User: The target is D-ribose pyranase from Actinomycetes.

Target sequence: MKKSGILNARLSGALARLGHTDTVVIADCGLPIPHDVEVIDLALVFGVPRFIEVLDAVRDEIVVESVVAAHEAVSTPAGDWLDQRFDDVEHISHAELKERVRDASVVVRSGETTSYANVILQCGVPF

Starting minibinder sequence: GAEVERIAAYIIENVLESEPAEEEYDVFVPRADAEEFIALFRANGIEALEVRPDPDNPGHVVVRVRLQ

Folding the sequences together gives this model.
């Protein structure tokens, strides 16, 4: 039995397969996802789990080298949630963020109903 | 309800702003509300190409969509 951390087997496996520069997307409930991208859907109902619960669980498991979010999120609670957790969030248009989802190793979908609560985490090295 | 309408509006906005226009996307919606979501999509020029069970969440369906 795992000591702590993520219990979901698919999510744990997906994170374990990430290499340097691979990306993981933490998504709100409404982000359209290109059909050929792996999705781990954690949503139970609208609002559950919250974006920050998924984000905190994932960022405790991986080394994050860069963080990308939509500049549209800056005027929403999602912008504050990211600023509270990371020192240097790069902002791009939401349209460009959606294009980058195509290159993600995995999308982890939350139940979050706050618009623009989406973040791309690029993996760094632990050494 | 009001929550479905708000989430549908967000999904619709996202799909309408996507490029290229003929790209297919998966959107995830509660099974209980799926007919309402699909009706709202169609009313806004978004075709529902396929509806299938969400393998991670039996309470949801995955709707494959494309701009008409």
């Amino acid at each position: 039995m795992k000591k702590s951390g993520i219990l979901n087997a698919r999510l744990s496996g997906a994170l374990a397969r990430l290499g340097h520069t691979d990306t993981v997307v933490i998504a709100d409930c409404g982000l359209p996802i290109p059909h050929d991208v792996e999705v781990i859907d954690l949503a139970l109902v609208f609002g559950v789990p919250r974006f920050i619960e998924v984000l905190d669980a994932v960022r405790d498991e991986i080394v994050v080298e860069s963080v990308v979010a939509a500049h549209e999120a800056v005027s929403t609670p999602a912008g504050d949630w990211l600023d509270q957790r990371f020192d240097d969030v790069e902002h791009i248009s939401h349209a460009e963020l959606k294009e980058r989802v195509r290159d993600a190793s995995v999308v982890v979908r939350s139940g979050e109903t706050t618009s623009y609560a989406n973040v791309i985490l690029q993996c760094g090295v632990p050494f | 309800g009001a929550e479905v309408e708000r989430i549908a509006a967000y999904i619709i906005e996202n799909v309408l702003e996507s490029e290229p226009a003929e790209e297919e996307y998966d959107v995830f919606v509660p099974r209980a509300d799926a007919e309402e979501f699909i009706a709202l999509f169609r009313a806004n020029g978004i075709e529902a190409l396929e509806v299938r069970p969400d393998p991670d969440n039996p309470g949801h369906v995955v709707v494959r969509v494309r701009l008409q």

Advisor: All structures and outcomes discussed here are a structural model's predictions, plausible but unconfirmed by measurement.

User: The first step is D56N, in a binder loop. What happens?

Advisor: Predicted binding is reduced, so the starting design remains the running best. D56 forms a salt bridge with target R10 and rests against target D41, hydrogen bonding to its backbone. Asparagine makes only a neutral hydrogen bond to R10 and trades the D41 contacts for a bond to the backbone of target V39. The two side chains are similar in size, so the lost charge is the likely cause.

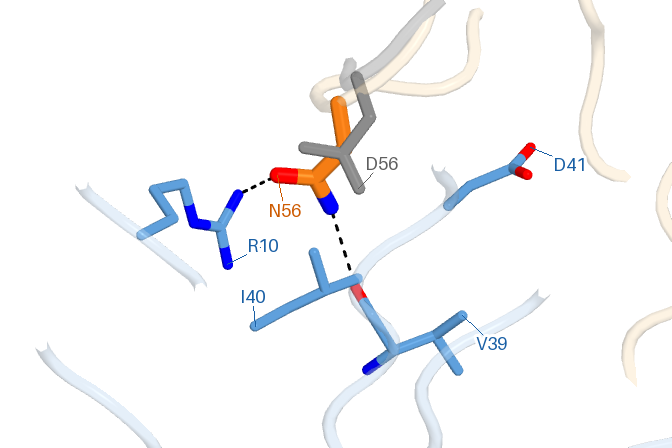
D56N, with the old side chain in gray, the new one in orange, and target R10, V39, I40 and D41 in blue. In every panel, a dashed line is a polar contact in that particular model; only those that persist from model to model count as bonds in the text.

User: What about D54Y in that loop, together with R64W on the third strand?

Advisor: The pair reduces predicted binding and is dropped. Tyrosine removes a negative charge beside target D41 and hydrogen bonds to the backbone of target V39, while tryptophan lies against target H35 as arginine does. Binder N57 gains contacts with D41, but binder D56 loses its own. That rearrangement may be the cost, though neither mutation can be blamed alone.

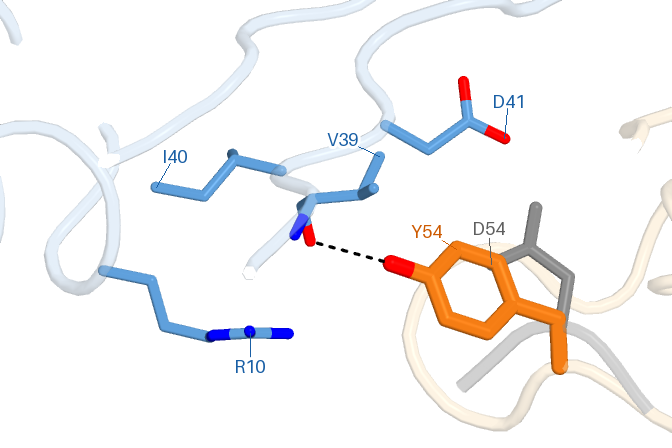
D54Y beside target R10, V39, I40 and D41.

User: How does F28M, on the binder's first strand, fare?

Advisor: Predicted binding is essentially unchanged, and F28 stays. The ring touches target I33, V39, D41 and R109. Methionine keeps the V39 and R109 contacts, along with the hydrogen bond from its own backbone to R109, which suggests that a slimmer hydrophobic side chain is enough.

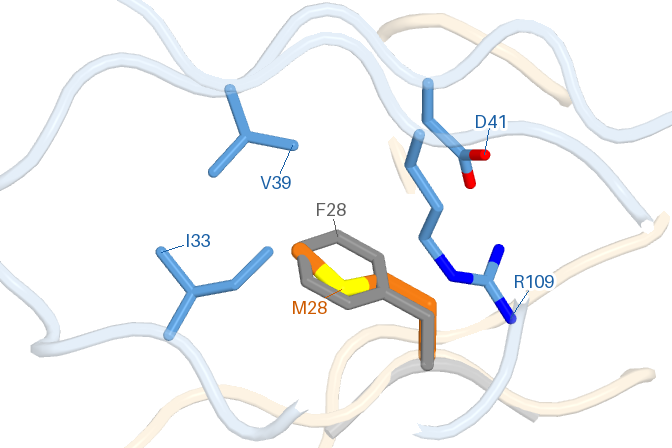
F28M among target I33, V39, D41 and R109.

User: And I11E, in the binder's first helix?

Advisor: It leaves predicted binding about the same, so I11 is retained. Either side chain sits against target G30. Elsewhere, binder N14 gains a hydrogen bond to the G30 backbone, and binder F37 loses touch with target F46. Burying a charge is usually costly, so this position may be partly exposed.

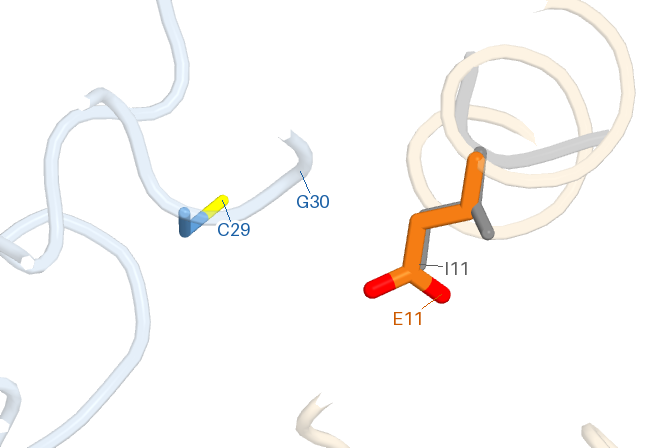
I11E next to target C29 and G30.

User: What does E3D do, near the start of that helix?

Advisor: There is no appreciable change in predicted binding, and the mutation is set aside. E3 leans on target F46, whereas the shorter aspartate makes no lasting contact with the target. The glutamate's contact apparently contributes little.

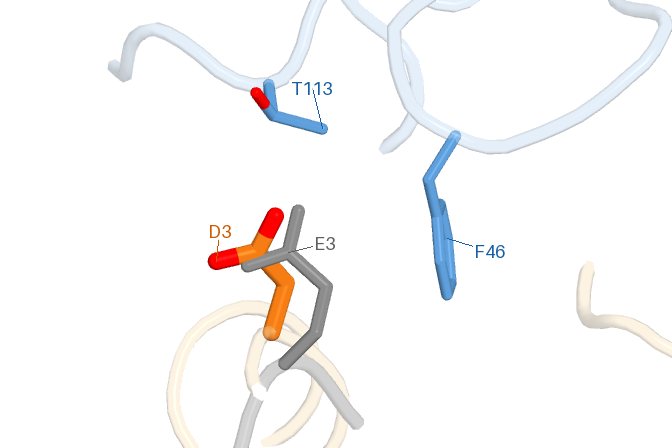
E3D with target F46 and T113.

User: What comes of N14Y, farther along the helix?

Advisor: Predicted binding is improved, and Y14 enters the running best. Asparagine touches target P32 and K98 and hydrogen bonds to target H94. Tyrosine gives up that bond but spreads across target L31, P32, H94 and K98, keeping the bond from its backbone to K98. Binder E13 also gains a hydrogen bond to target Y116. The ring's broader coverage plausibly explains the gain.

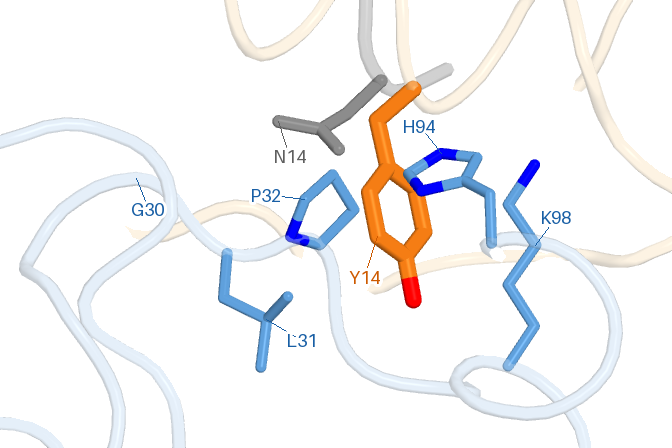
N14Y with target G30, L31, P32, H94 and K98.

User: How about D26F, on the first strand?

Advisor: Predicted binding is greatly reduced, so D26 stays. Both residues pair backbone to backbone with target I33 and touch target H35, but phenylalanine cannot make aspartate's hydrogen bond to H35. Binder R64 also loses its hydrogen bond and packing with that histidine. The bulky ring probably disrupts the arrangement around H35.

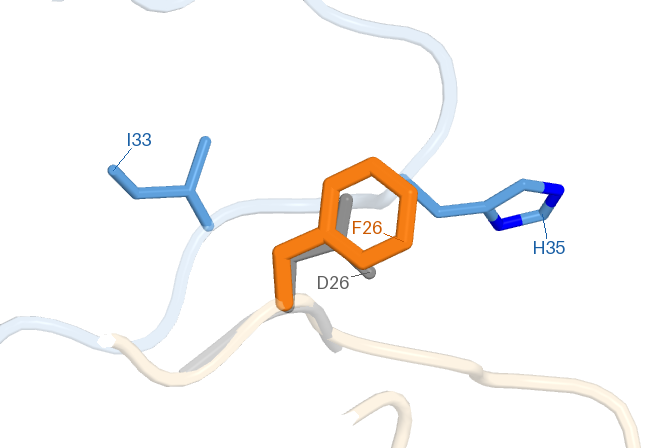
D26F beside target I33 and H35.

User: What is the effect of E24L, in the loop before that strand?

Advisor: This step leaves predicted binding effectively unchanged and is not kept. Leucine preserves the bond between its backbone and that of target H35, and adds packing there. Binder D26 and R64 lose their hydrogen bonds to H35, so losing those bonds is unlikely to be the whole explanation for D26F.

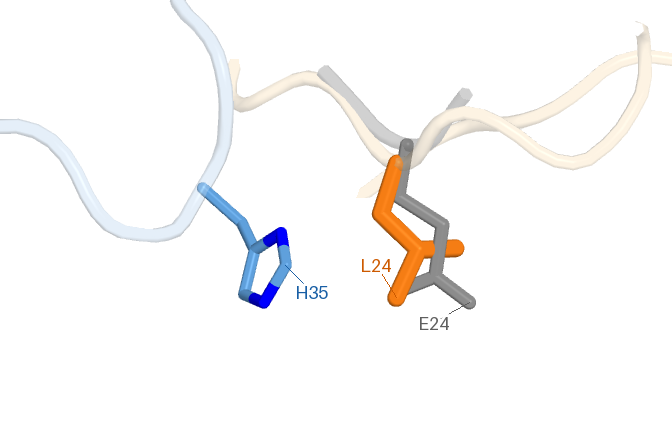
E24L next to target H35.

User: Suppose E3L in the first helix is combined with H60Q on the third strand?

Advisor: Together they improve predicted binding, and both join the running best. Leucine keeps glutamate's contact with target F46 and also reaches target T113, placing a nonpolar side chain by an aromatic ring. H60 only grazes the target, whereas glutamine hydrogen bonds to target D41, R109 and the backbone of A43. Either change could be responsible, and this step does not separate them.

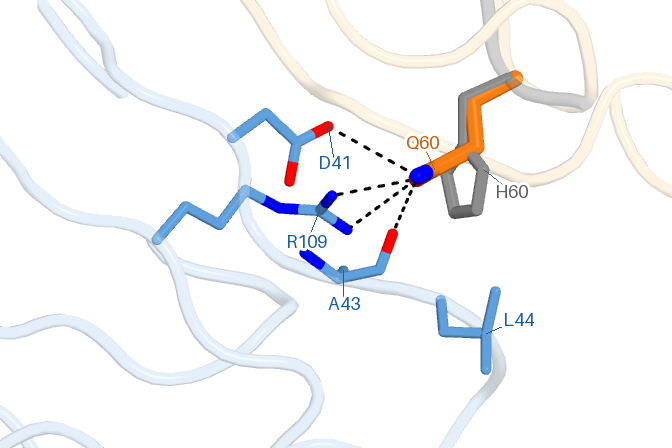
H60Q among target D41, A43, L44 and R109.

User: And R64M, also on the third strand?

Advisor: Predicted binding holds about level, and R64 remains. Methionine lies against target H35 much as arginine does, suggesting that a long side chain can serve here without a positive charge.

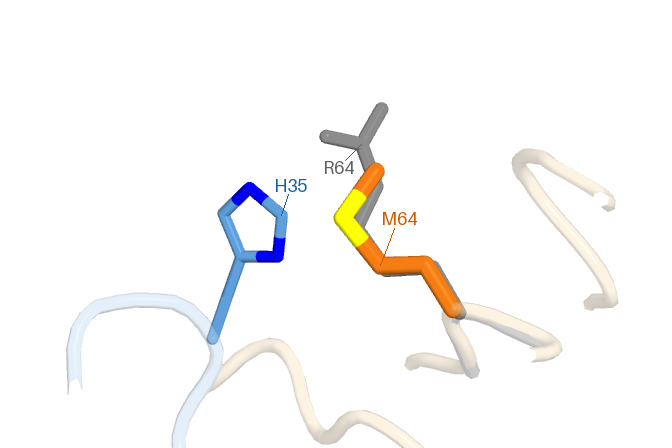
R64M beside target H35.

User: What happens with N57Q, in the loop before the third strand?

Advisor: The result is improved predicted binding, so Q57 is carried forward. Asparagine hydrogen bonds to the backbone of target A43. Glutamine bonds to the backbones of both target D41 and A43 and nestles against both residues. Its extra methylene probably lets the same amide group reach a better position.

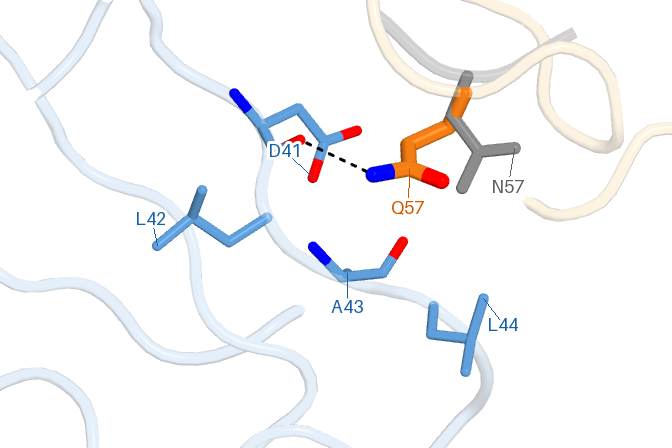
N57Q alongside target D41, L42, A43 and L44.

User: What about E22D, in the loop after the first helix?

Advisor: Predicted binding is practically unchanged, and the running best keeps E22. Neither residue has a persistent contact with the target, so shortening the side chain presumably has little to disturb.

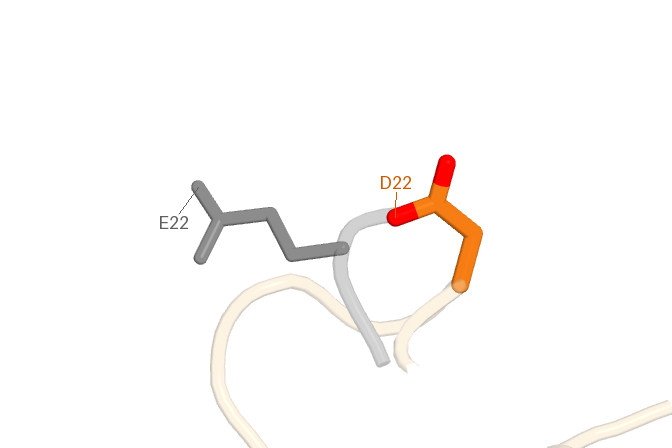
E22D, with the old binder overlaid on the new pose and no target residue near enough to draw.

User: And S18G, in the same loop?

Advisor: It makes no real difference to predicted binding, so S18 stays. Serine and glycine each just brush target K98, and the hydroxyl group appears dispensable.

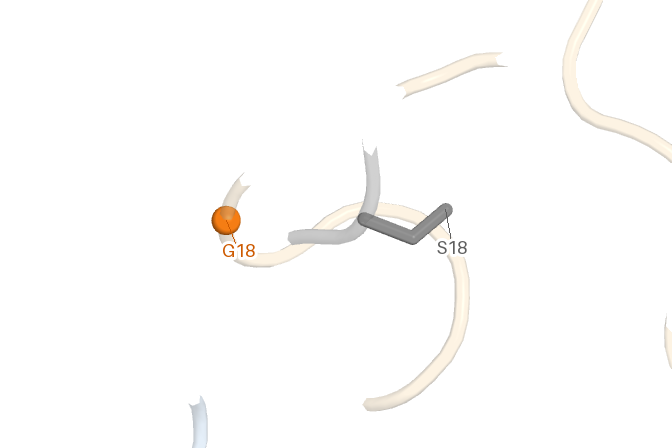
S18G, with the old binder superimposed on the new pose and no target residue within drawing range.

User: How does the binder respond to E24V?

Advisor: With valine, predicted binding is about the same, and E24 is retained. The backbone pairing with target H35 persists, joined by packing and a further hydrogen bond from the binder backbone to H35. As with leucine, added contact brings no clear benefit, so the backbone seems to matter more than the side chain.

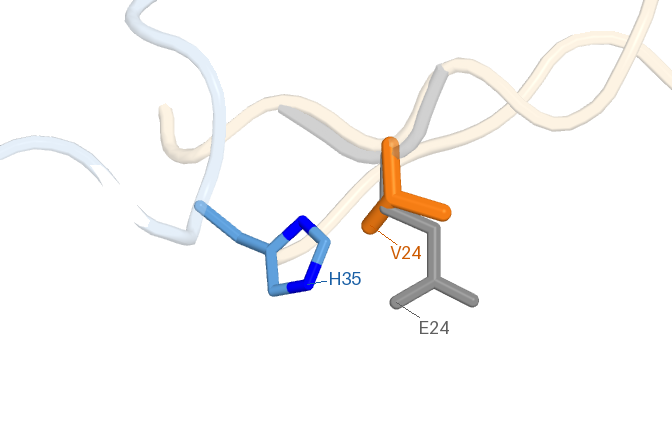
E24V next to target H35.

User: What does D26N do on the first strand?

Advisor: Predicted binding is essentially unchanged, and the mutation is not adopted. Asparagine keeps the backbone pairing with target I33 and the packing against target H35, while its hydrogen bond goes to the H35 backbone. Set beside D26F, this suggests that the position prefers a small polar residue but needs no charge.

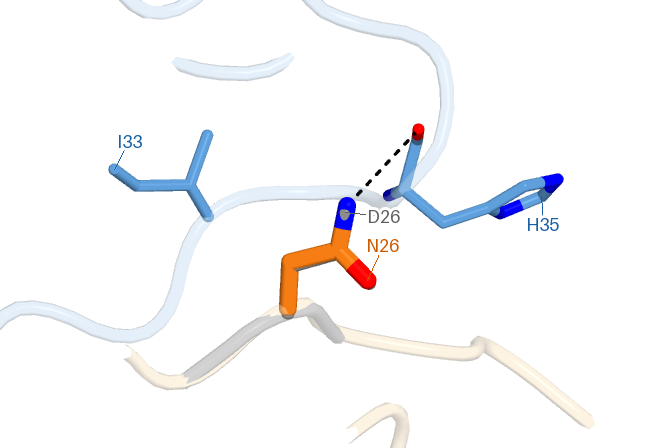
D26N with target I33 and H35.

User: What follows from Y14W, in the first helix?

Advisor: Tryptophan leaves predicted binding roughly where it is, so Y14 stays. It keeps tyrosine's contacts and extends to target L97 and Y116. Binder I7 gains contact with target C29 and T113, while binder L3 loses T113. The wider footprint brings no evident advantage, and the contacts do not show why.

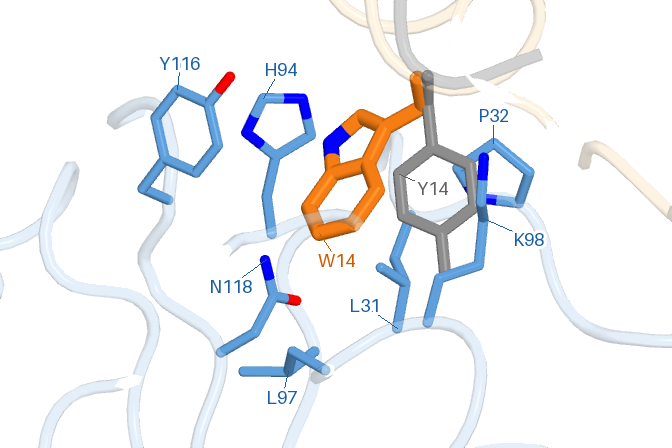
Y14W among target L31, P32, H94, L97, K98 and Y116.

User: What if the reversal Y14N is paired with E17T, at the end of that helix?

Advisor: Predicted binding is about unchanged, and the running best keeps Y14 and E17. Asparagine loses the ring's packing against target L31 and H94 but hydrogen bonds to H94 and the backbone of target G30. E17 contacts H94 and bonds through its backbone to target K98, whereas threonine offers a side-chain bond to K98. Given the earlier gain from N14Y, threonine may be compensating, or tyrosine may matter less in this later design.

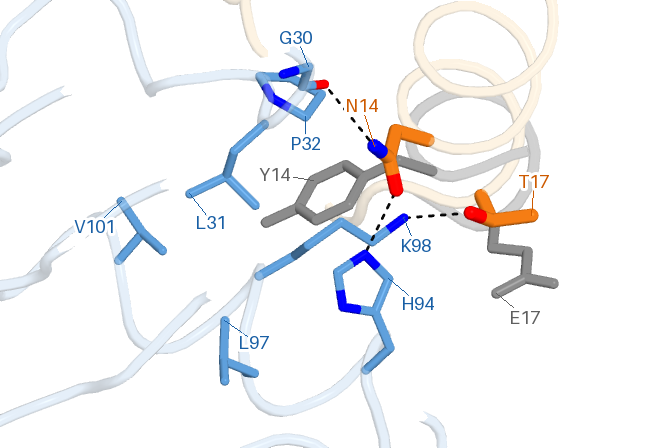
The Y14N and E17T step, with target G30, L31, P32, H94 and K98.

User: How does Q60M fare on the third strand?

Advisor: No clear shift in predicted binding results, and Q60 remains. Methionine replaces hydrogen bonds to target R109 and the backbone of target A43 with packing against A43, and binder Q57 loses its bond to that backbone too. Those polar contacts therefore seem replaceable, which cautions against crediting the earlier paired gain to H60Q alone.

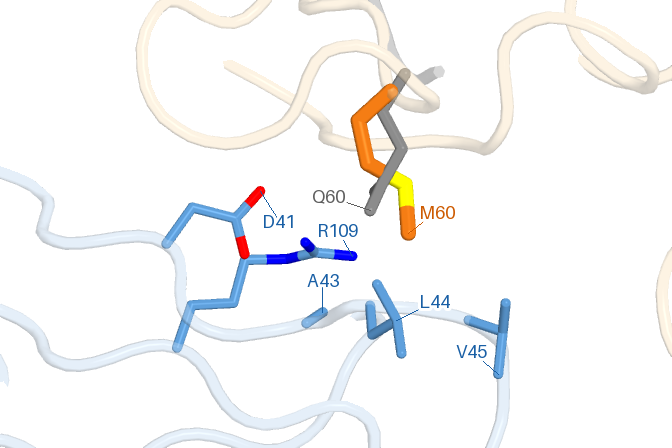
Q60M near target D41, A43, L44, V45 and R109.

User: And D26Y, on the first strand?

Advisor: Predicted binding is reduced, so D26 is kept. Tyrosine retains the backbone pairing with target I33 and still touches target H35, but loses the hydrogen bond to it. Binder E24 loses its backbone pairing with H35, and binder R64 its packing there. As with phenylalanine, a large ring appears to displace its neighbors from the histidine.

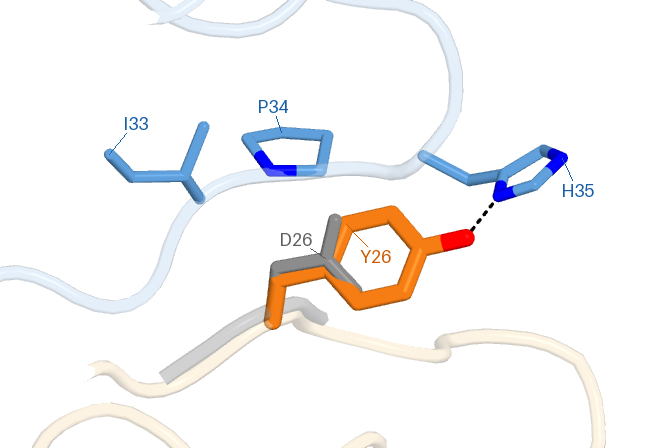
D26Y beside target I33, P34 and H35.

User: Which design is best overall, and what does this target want from a binder?

Advisor: The best design carries E3L, N14Y, N57Q and H60Q. Its predicted binding is greatly improved over the start, and its interface is modelled with confidence.

Final sequence: GALVERIAAYIIEYVLESEPAEEEYDVFVPRADAEEFIALFRANGIEALEVRPDPDQPGQVVVRVRLQ

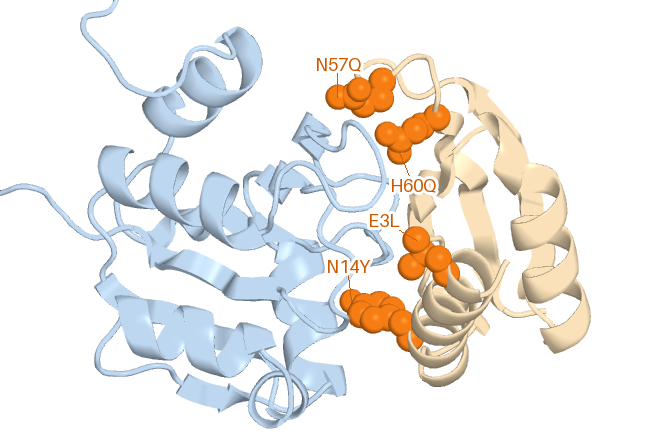
The whole final complex, with the target in pale blue, the binder in pale orange and the side chains that differ from the start as orange spheres.

The predictions favor a first helix that presents nonpolar and aromatic side chains. Binder L3 and I7 meet target F46, and binder I11 and V15 meet target P32. Binder Y10, which is never varied, hydrogen bonds to target D28, N118 and the backbone of Y116. At binder position 14, tyrosine or tryptophan covers target L31, P32, H94 and K98, although asparagine does about as well when paired with T17.

Along the first strand and the loop before it, the modelled interface relies on backbone bonds from binder positions 24, 26 and 28 to target H35, I33 and R109, respectively. Position 24 accepts varied side chains, and position 28 takes phenylalanine or methionine. Position 26 favors a small polar residue, aspartate or asparagine.

Around target R10, D41 and A43, the predictions favor a negative charge at binder position 56 and glutamine's reach at 57, with either glutamine or methionine at 60. They argue against neutralizing binder D56, combining D54Y with R64W and, most strongly, placing an aromatic ring at position 26.